# Fitting a nanobody to a HicA family toxin

A protein surface that mixes oily side chains with charged ones poses two chemical problems at once. A binder must cover the nonpolar atoms closely enough to exclude water, yet offer new partners to the polar groups that lose their water in the process. Here the surface belongs to a HicA family toxin from a type II toxin-antitoxin system, and the binder is a 121-residue nanobody.

Target sequence: MSTLTIDAGELTAAEIIDALEDGQRVVVRLEMLGGVHEVTLRHDGTTYYCDTPTTLHKHDSADEMRTCIERMGYGRD

Starting nanobody: QVQLVESGGGVVQPGRSLRLSCAASGFTLSDYPMGWYRQAPGKQRELVASILGDFGERYYADSVKGRFTISRDNSKNTMYLQMNSLKPEDTAVYYCAKLNFRLSGNRGNVWGQGTQVTVSS

Folding the sequences together gives this model.
């Protein structure tokens, strides 16, 4: 099982989803005033997870996860 | 199309409270990461509080923790900043922003026009 670390916007949402479905963990680095934050994205075969420093968020489908990735700015385009 | 309009600023004495509002149009506010920034004269714009998309996770600068509360009302497409126990060092122009984490710094944020908050005796 491998971990892919990216900057926000380095991969498209589709590329991130493909990596998750291939069993990779994707760590997205977010830069904002006050520092760098990391969000871990993963898929356990059934559920997609968005693990922030304070909260774990779950999505039941690739479409829901894609929407989250796009709106939060984790992905390009 | 996408617009943010701040209101609620004013002049108040130390120890008092103000509530800022940020009315959003052209997008659904709760779907995106949003924040409040402030800029004091001669200083850089700094993040004060943020609320992250569907998660609702909230972040505060250390200088305002315990005194400021960020919130939103989805039925009005409006974000708020409740500022309690105000201090002279809170004097600044306050901006709401639709955040863009893809780019460094403030690049790609959508900004409102700002509302002045002045805290003085």
């Amino acid at each position: 099982m491998s971990t892919l670390t990216i900057d926000a916007g380095e991969l498209t949402a589709a590329e991130i989803i493909d990596a998750l479905e291939d069993g990779q963990r994707v760590v997205v680095r977010l830069e904002m005033l006050g520092g760098v934050h990391e969000v871990t994205l993963r898929h356990d075969g059934t559920t997609y997870y968005c693990d922030t420093p304070t909260t774990l968020h779950k999505h039941d489908s690739a479409d829901e996860m894609r929407t989250c990735i796009e709106r939060m700015g984790y992905g390009r385009d | 199309q996408v617009q943010l309009v701040e209101s609620g600023g004013g002049v108040v004495q130390p120890g008092r409270s103000l509530r800022l509002s940020c009315a959003a149009s052209g997008f659904t506010l709760s779907d995106y990461p949003m924040g409040w920034y402030r800029q004091a004269p001669g200083k850089q714009r700094e993040l004060v509080a943020s609320i992250l998309g569907d998660f609702g996770e909230r972040y505060y600068a250390d200088s305002v923790k315990g005194r400021f509360t960020i919130s939103r009302d989805n039925s009005k497409n409006t974000m708020y900043l409740q500022m309690n126990s105000l201090k002279p060092e809170d004097t600044a122009v306050y901006y709401c922003a639709k955040l863009n984490f893809r780019l460094s710094g403030n690049r790609g944020n959508v900004w409102g026009q700002g509302t002045q908050v002045t805290v003085s005796s």

Every structure, and every gain, loss or tie in binding, is computed rather than measured. Residues are numbered sequentially along each chain, without an antibody numbering scheme. Target residues are labelled as such, and all others belong to the nanobody, whose binding loops are CDR1, CDR2 and CDR3. Each candidate is made from, and compared with, the best design so far, called the reference.

## CDR3 and its companions in CDR2

True or false: L to K at position 103 strengthens binding to the target? False; predicted binding is essentially unchanged. A branched hydrocarbon in CDR3 becomes a flexible, positively charged side chain, but neither the starting design nor this candidate can be placed reliably on the target, so no contact explains the tie.

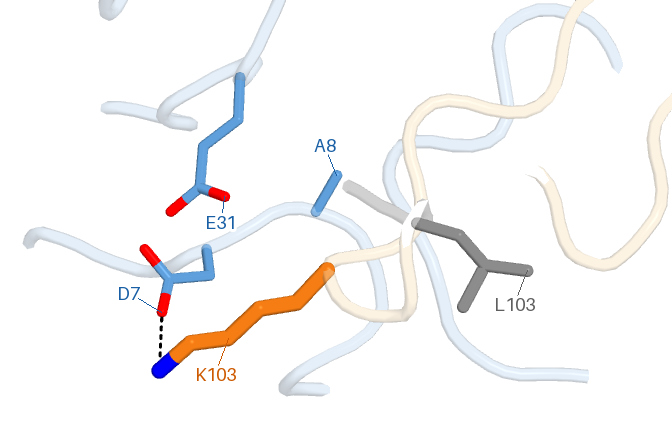
L to K at position 103, with the old side chain in gray, the new one in orange and target D7, A8 and E31 in blue. In every panel, a dashed line is a polar contact in that particular model; a bond that most other predictions lack is treated as absent in the text.

True or false: the candidate with E to H at position 57 and R to L at position 102 binds less tightly than the reference? True, it is predicted to bind less tightly. CDR2 gives up a negative charge and CDR3 a positive one. With the binding mode still uncertain, the loss cannot be traced to either.

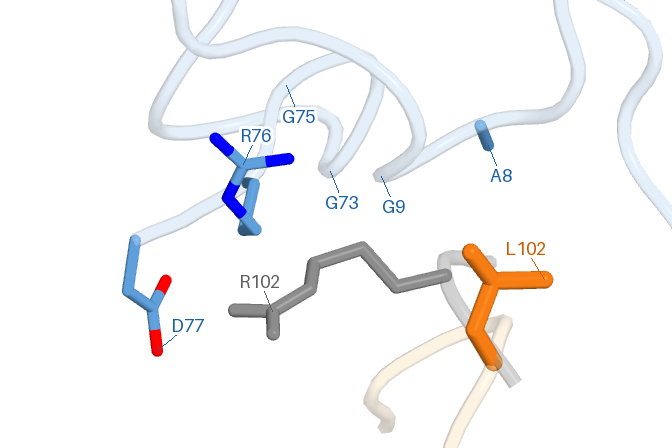
R to L at position 102, shown with target A8, G9, G73 and D77.

How does R to H at position 102 alter the interaction with the target? It leaves the computed interaction about as it was. Histidine is shorter than arginine and mostly uncharged, but with no dependable placement for either design, this says little about what the position needs. The starting design remains the reference.

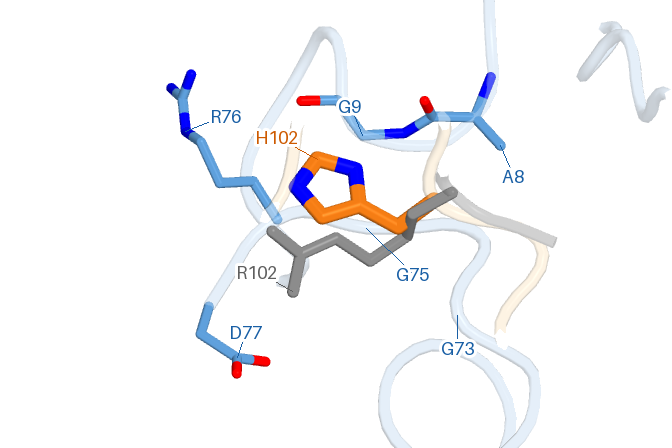
R to H at position 102, shown with target G9, G73, R76 and D77.

What is the verdict on N to D at position 100? Favorable: much stronger predicted binding, and this candidate becomes the reference. Exchanging an amide for a similarly sized carboxylate gives the nanobody a credible position on the target, although D100 itself makes no lasting contact there. It may favor a useful shape of CDR3, but the contacts do not establish that.

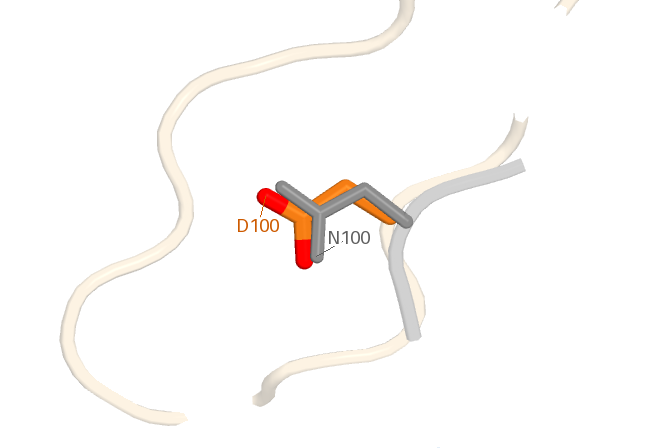
N to D at position 100, with no target residue near enough to draw.

Would L to M at position 52, S to R at position 104 and N to G at position 106 together tighten or loosen the grip? Tighten it, in the model, and all three are carried forward.

In CDR2, L52 rests against target M72, while the longer M52 reaches target M32 too. In CDR3, S104 lies against target G9 and shares a backbone hydrogen bond with target A8; R104 instead forms salt bridges with target D7 and E31. Position 106 has no persistent partner either way. Elsewhere, Y59 gains contact with target H37, F101 loses its backbone hydrogen bond to target E31, and R102 and L103 leave target A8 and D7, respectively. Charge pairing and wider nonpolar contact plausibly outweigh these losses, though no substitution can claim the gain alone.

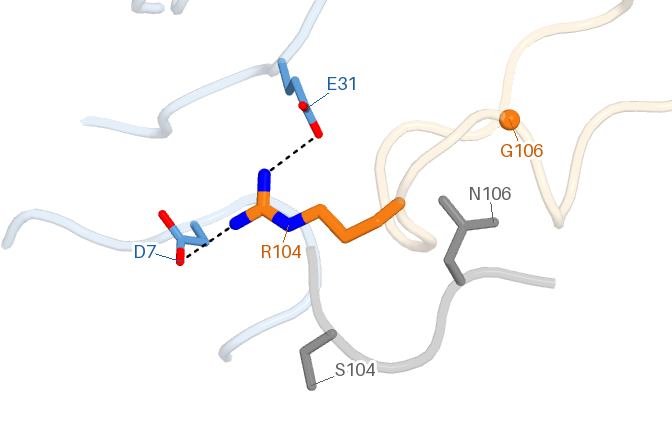
S to R at position 104 and N to G at position 106 near target D7 and E31, with the old binder laid onto the new pose.

## The aromatic contacts and the CDR2 edge

What do Y to H at position 32, Y to K at position 59 and F to G at position 101 do to affinity? They sharply reduce the predicted affinity. In the reference, Y32 leans on target R71, Y59 covers target M32, L33 and H37, and F101 meets target L30 and M32. The candidate has no reliable binding mode. Losing broad aromatic surfaces from all three loops is a likely cause, but their shares cannot be separated.

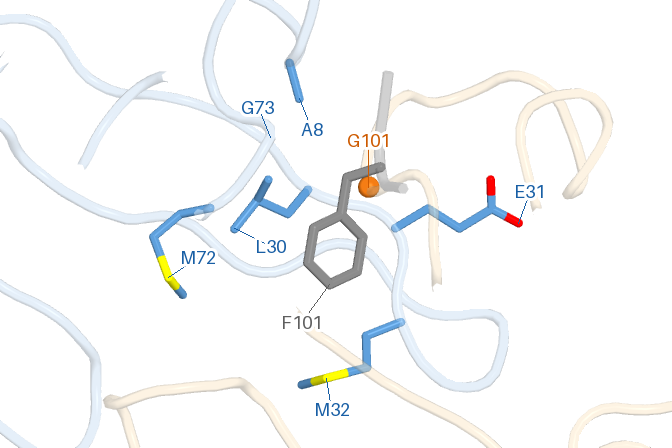
F to G at position 101, shown with target L30, E31, M32 and M72.

True or false: D to N at position 54 with E to N at position 57 strengthens binding? False; predicted binding gets much weaker. Position 54 only grazes target H57 in either form. N57 keeps the hydrogen bonds that E57 makes to target T52 and T55 but loses the snug fit against that T52, while Y59 slips off target L33. Hydrogen bonding alone seems insufficient here; reach or negative charge may also matter.

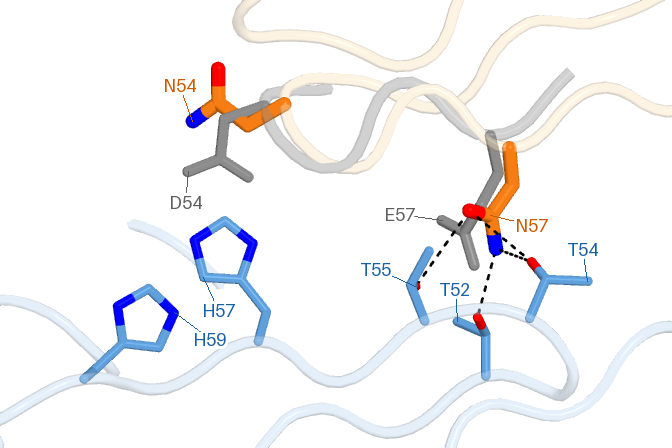
E to N at position 57 and D to N at position 54, shown with target T52, T55 and H57.

True or false: the candidate with M to L at position 52, F to Y at position 55 and R to A at position 58 binds less tightly than the reference? True, far less tightly by prediction. L52 keeps target M72 but loses target M32. F55 nestles against target C50, H57 and C68, whereas Y55 retains only the histidine, perhaps because its hydroxyl suits the cysteine surface poorly. Position 58 engages nothing consistently. Y37 picks up target L33, but L47 and Y59 lose it, and Y59 also leaves target M32, so the disturbance is widespread.

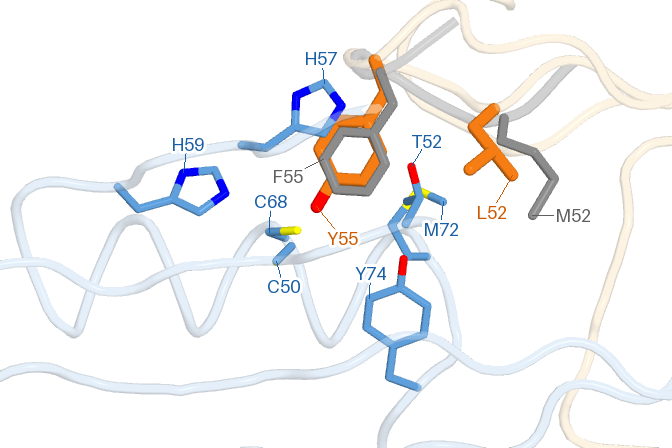
F to Y at position 55 and M to L at position 52, shown with target C50, H57, C68 and M72.

How do F to N at position 55 and R to L at position 102 alter the interaction? The modelled interaction is greatly diminished, and the placement becomes uncertain. A small amide replaces the ring that covers target C50, H57 and C68. Meanwhile R102, which lies along target G9 and G73 and pairs with target D77, gives way to a side chain that cannot form a salt bridge. Either loss could be costly.

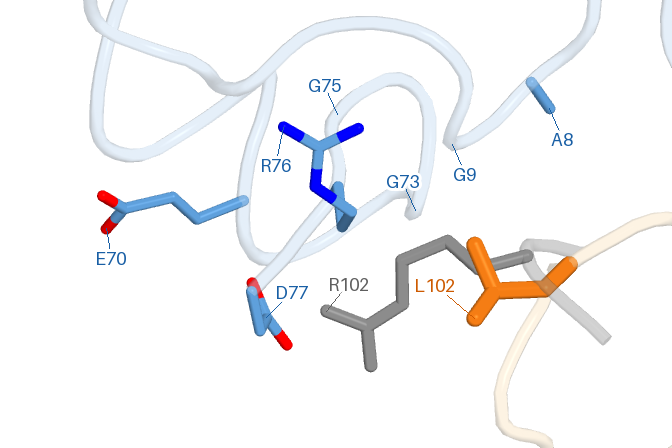
R to L at position 102, shown with target G9, E70, G73 and D77.

What is the verdict on E to T at position 57? Unfavorable: much weaker predicted binding. Glutamate hydrogen-bonds to target T52 and T55, while threonine merely brushes target T52, T54 and T55. This substitution stands alone, so the loss belongs to position 57. A carboxylate on a long arm probably reaches partners that a short, branched, neutral side chain cannot.

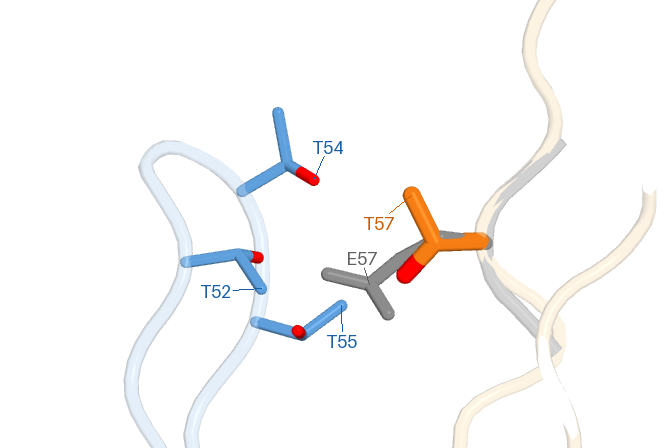
E to T at position 57, shown with target T52, T54 and T55.

## CDR1, the methionine patch and the surrounding rim

Would D to E at position 31, R to K at position 58 and G to S at position 105 tighten or loosen the grip? Loosen it considerably, according to the prediction. E31 preserves the close fit and salt bridge of D31 with target R71, and position 58 still lacks a regular partner. G105 skims target E31, whereas S105 rests on target R76. R102 gains target A8 and L103 gains target D7 and R29, while Y59 loses target H37. These contacts do not readily explain so large a drop, although CDR3 may need the backbone freedom of glycine.

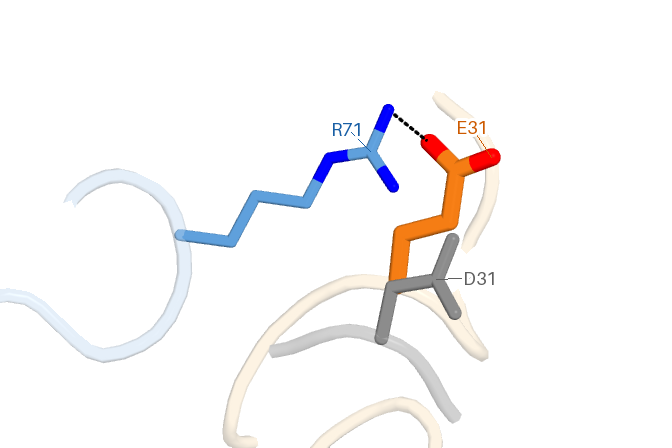
D to E at position 31, shown with target R71.

What does D to E at position 54 do to affinity? It leaves predicted affinity about the same, and the reference stands. The charge is conserved and the side chain grows by one carbon. The faint contact with target H57 disappears, and F55 parts from target C50, which suggests that neither contact is essential.

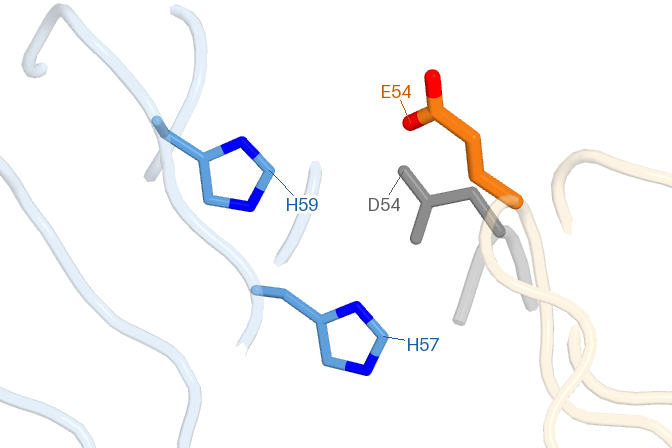
D to E at position 54, shown with target H57 and H59.

True or false: Y to Q at position 32, P to M at position 33 and S to W at position 50 strengthen binding? False; computed binding gets much weaker, with no trustworthy pose. In the reference, Y32 and P33 sit against target R71 and M72, respectively, and S50 just reaches target M32. The candidate removes an aromatic ring and a backbone constraint from CDR1, and adds a bulky tryptophan where there may be little room.

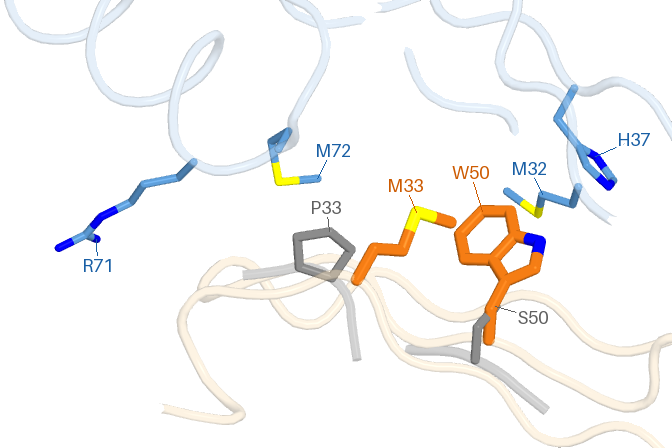
P to M at position 33 and S to W at position 50, shown with target M32, H37, R71 and M72.

True or false: the candidate with R to T at position 58 binds less tightly than the reference? True, it is expected to bind less tightly. A long, positive side chain in CDR2 becomes short and neutral, but neither keeps hold of the target, so the contacts leave this result unexplained.

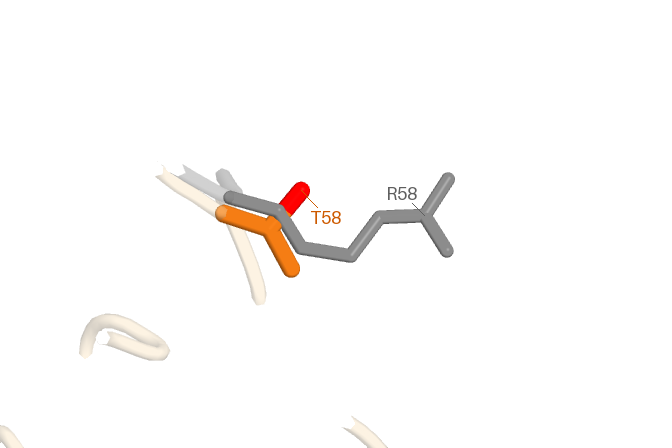
R to T at position 58, with no target residue close enough to show.

How do Y to E at position 32 and E to H at position 57 alter the interaction? The predicted interaction is severely diminished, and the nanobody has no settled placement. Glutamate at position 32 could in principle pair with target R71, but it lacks the flat face that tyrosine lays against that arginine. Histidine replaces the carboxylate that bonds to target T52 and T55, at a position already found to be sensitive. Both may contribute.

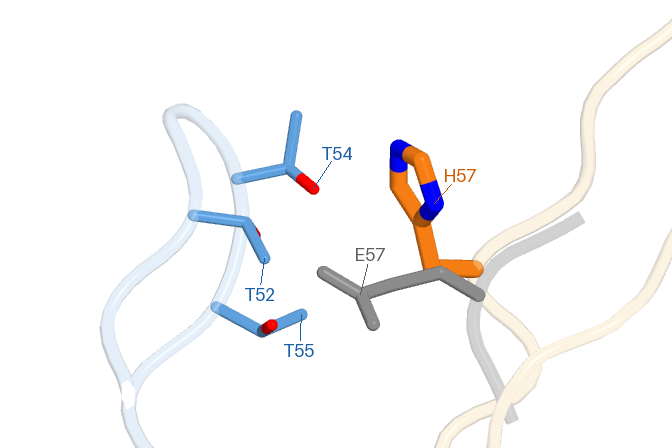
E to H at position 57 near target T52, T54 and T55, with the candidate laid onto the earlier design's pose.

What is the verdict on G to R at position 53 with R to L at position 104? Unfavorable: far weaker modelled binding and no clear binding mode. G53 lightly touches target M72, and an arginine might crowd that spot. Leucine at position 104 cannot supply the salt bridges to target D7 and E31. The net charge is conserved, so the location of a charge or of its bulk appears to matter.

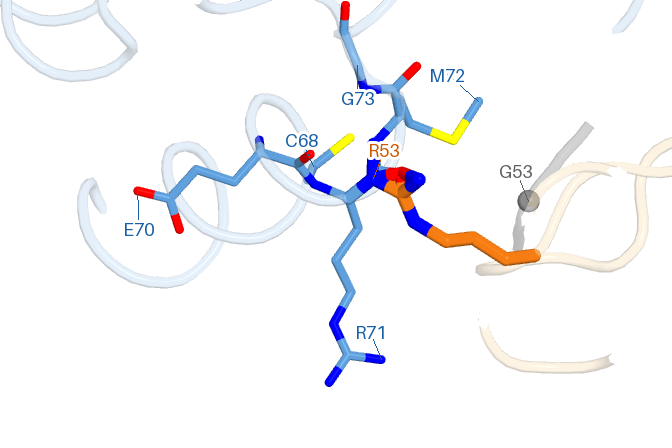
G to R at position 53, shown with target C68, E70, R71 and M72.

Would M to L at position 52, R to S at position 104 and G to S at position 105 tighten or loosen the grip? Loosen it greatly, in the model, leaving the pose in doubt. The first two restore starting residues, removing the methionine that spans target M32 and M72 and the arginine that pairs with target D7 and E31. The third replaces the glycine beside target E31. Both candidates containing S105 fare badly, though neither isolates it.

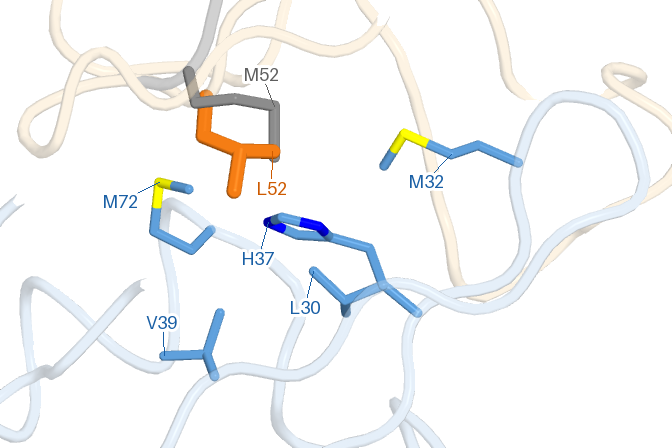
M to L at position 52, shown with target L30, M32, H37 and M72.

What do P to A at position 33 and D to E at position 54 do to affinity? They reduce predicted affinity steeply, and no convincing complex emerges. D54 hardly meets target H57, and its substitution alone is neutral, so suspicion falls on position 33. Proline both contacts target M72 and stiffens CDR1, and alanine may do neither job as well. An effect peculiar to the pair remains possible.

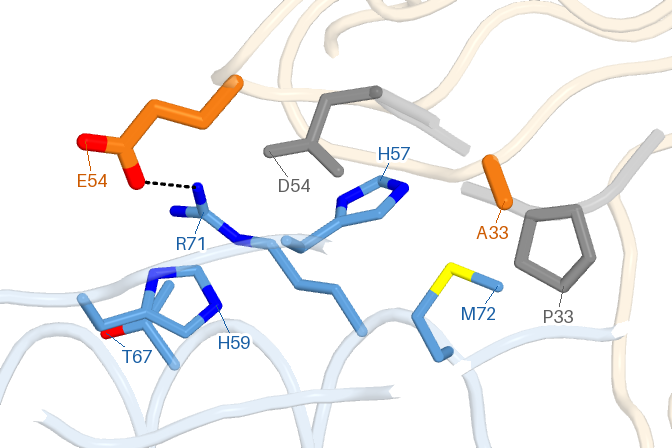
P to A at position 33 and D to E at position 54, shown with target H57, H59, R71 and M72.

True or false: D to E at position 54 with R to T at position 58 strengthens binding? True, predicted binding improves, and this candidate becomes the reference. Separately, the first substitution is neutral and the second harmful, so their effects do not simply add. E54 gives up the slight touch on target H57, position 58 remains without a stable partner, and Y59 loses target L33. These contacts do not explain the gain; a shift in the shape or charge balance of CDR2 is one possibility.

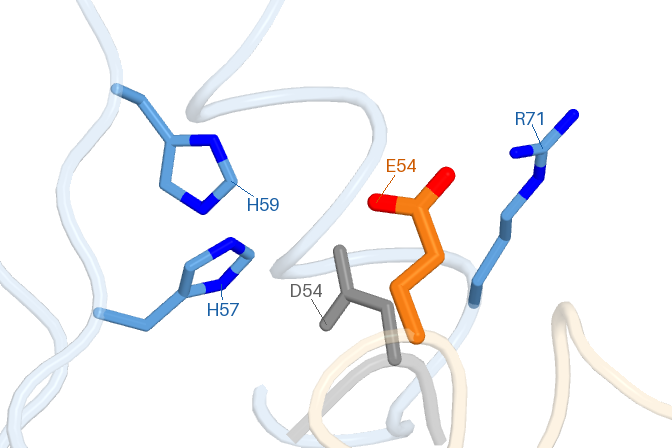
D to E at position 54, shown with target H57, H59 and R71.

## The whole interface

That candidate is the best design overall: QVQLVESGGGVVQPGRSLRLSCAASGFTLSDYPMGWYRQAPGKQRELVASIMGEFGETYYADSVKGRFTISRDNSKNTMYLQMNSLKPEDTAVYYCAKLDFRLRGGRGNVWGQGTQVTVSS

It carries L to M at position 52, D to E at position 54, R to T at position 58, N to D at position 100, S to R at position 104 and N to G at position 106. It is predicted to bind far better than the starting design, with moderate confidence in the modelled interface.

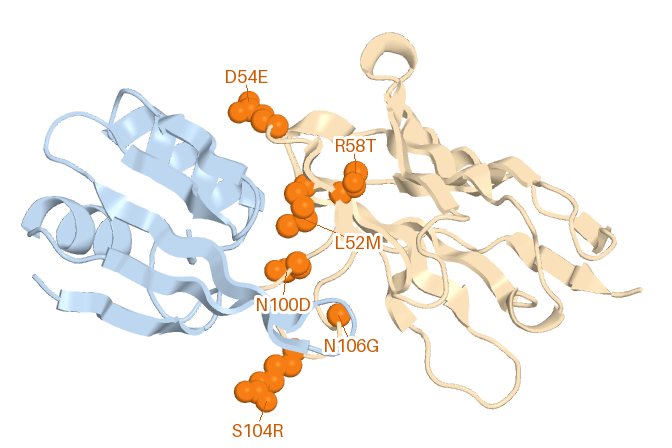
The final complex, with the target in pale blue, the binder in pale orange and the side chains that differ from the start as orange spheres.

The predictions favor a nonpolar cover over the target's methionines: proline at position 33 against target M72, methionine at position 52 across target M32 and M72, and framework L47 with aromatic Y59 and F101 around target M32 and its neighbors L30, L33 and H37. Y32 and F55 add aromatic faces against target R71 and H57, respectively.

Around this cover, they favor matched polar partners. D31 pairs with target R71, R102 pairs with target D77, and the backbone of G105 hydrogen-bonds to target E31. Glutamate at position 57, bonding to target T52 and T55, has the clearest individual support among the contacting residues; most others are tested only in groups, and L47 not at all. R104 is retained, although its salt bridges to target D7 and E31 are not among the final model's contacts. Aspartate at position 100 and the pairing of E54 with T58 are favored without any persistent contact.

The predictions argue against a short, neutral side chain at position 57 and, less certainly, against stripping out the aromatic rings, replacing P33, making the CDR3 arginines nonpolar, or enlarging the small residues at positions 50, 53 and 105.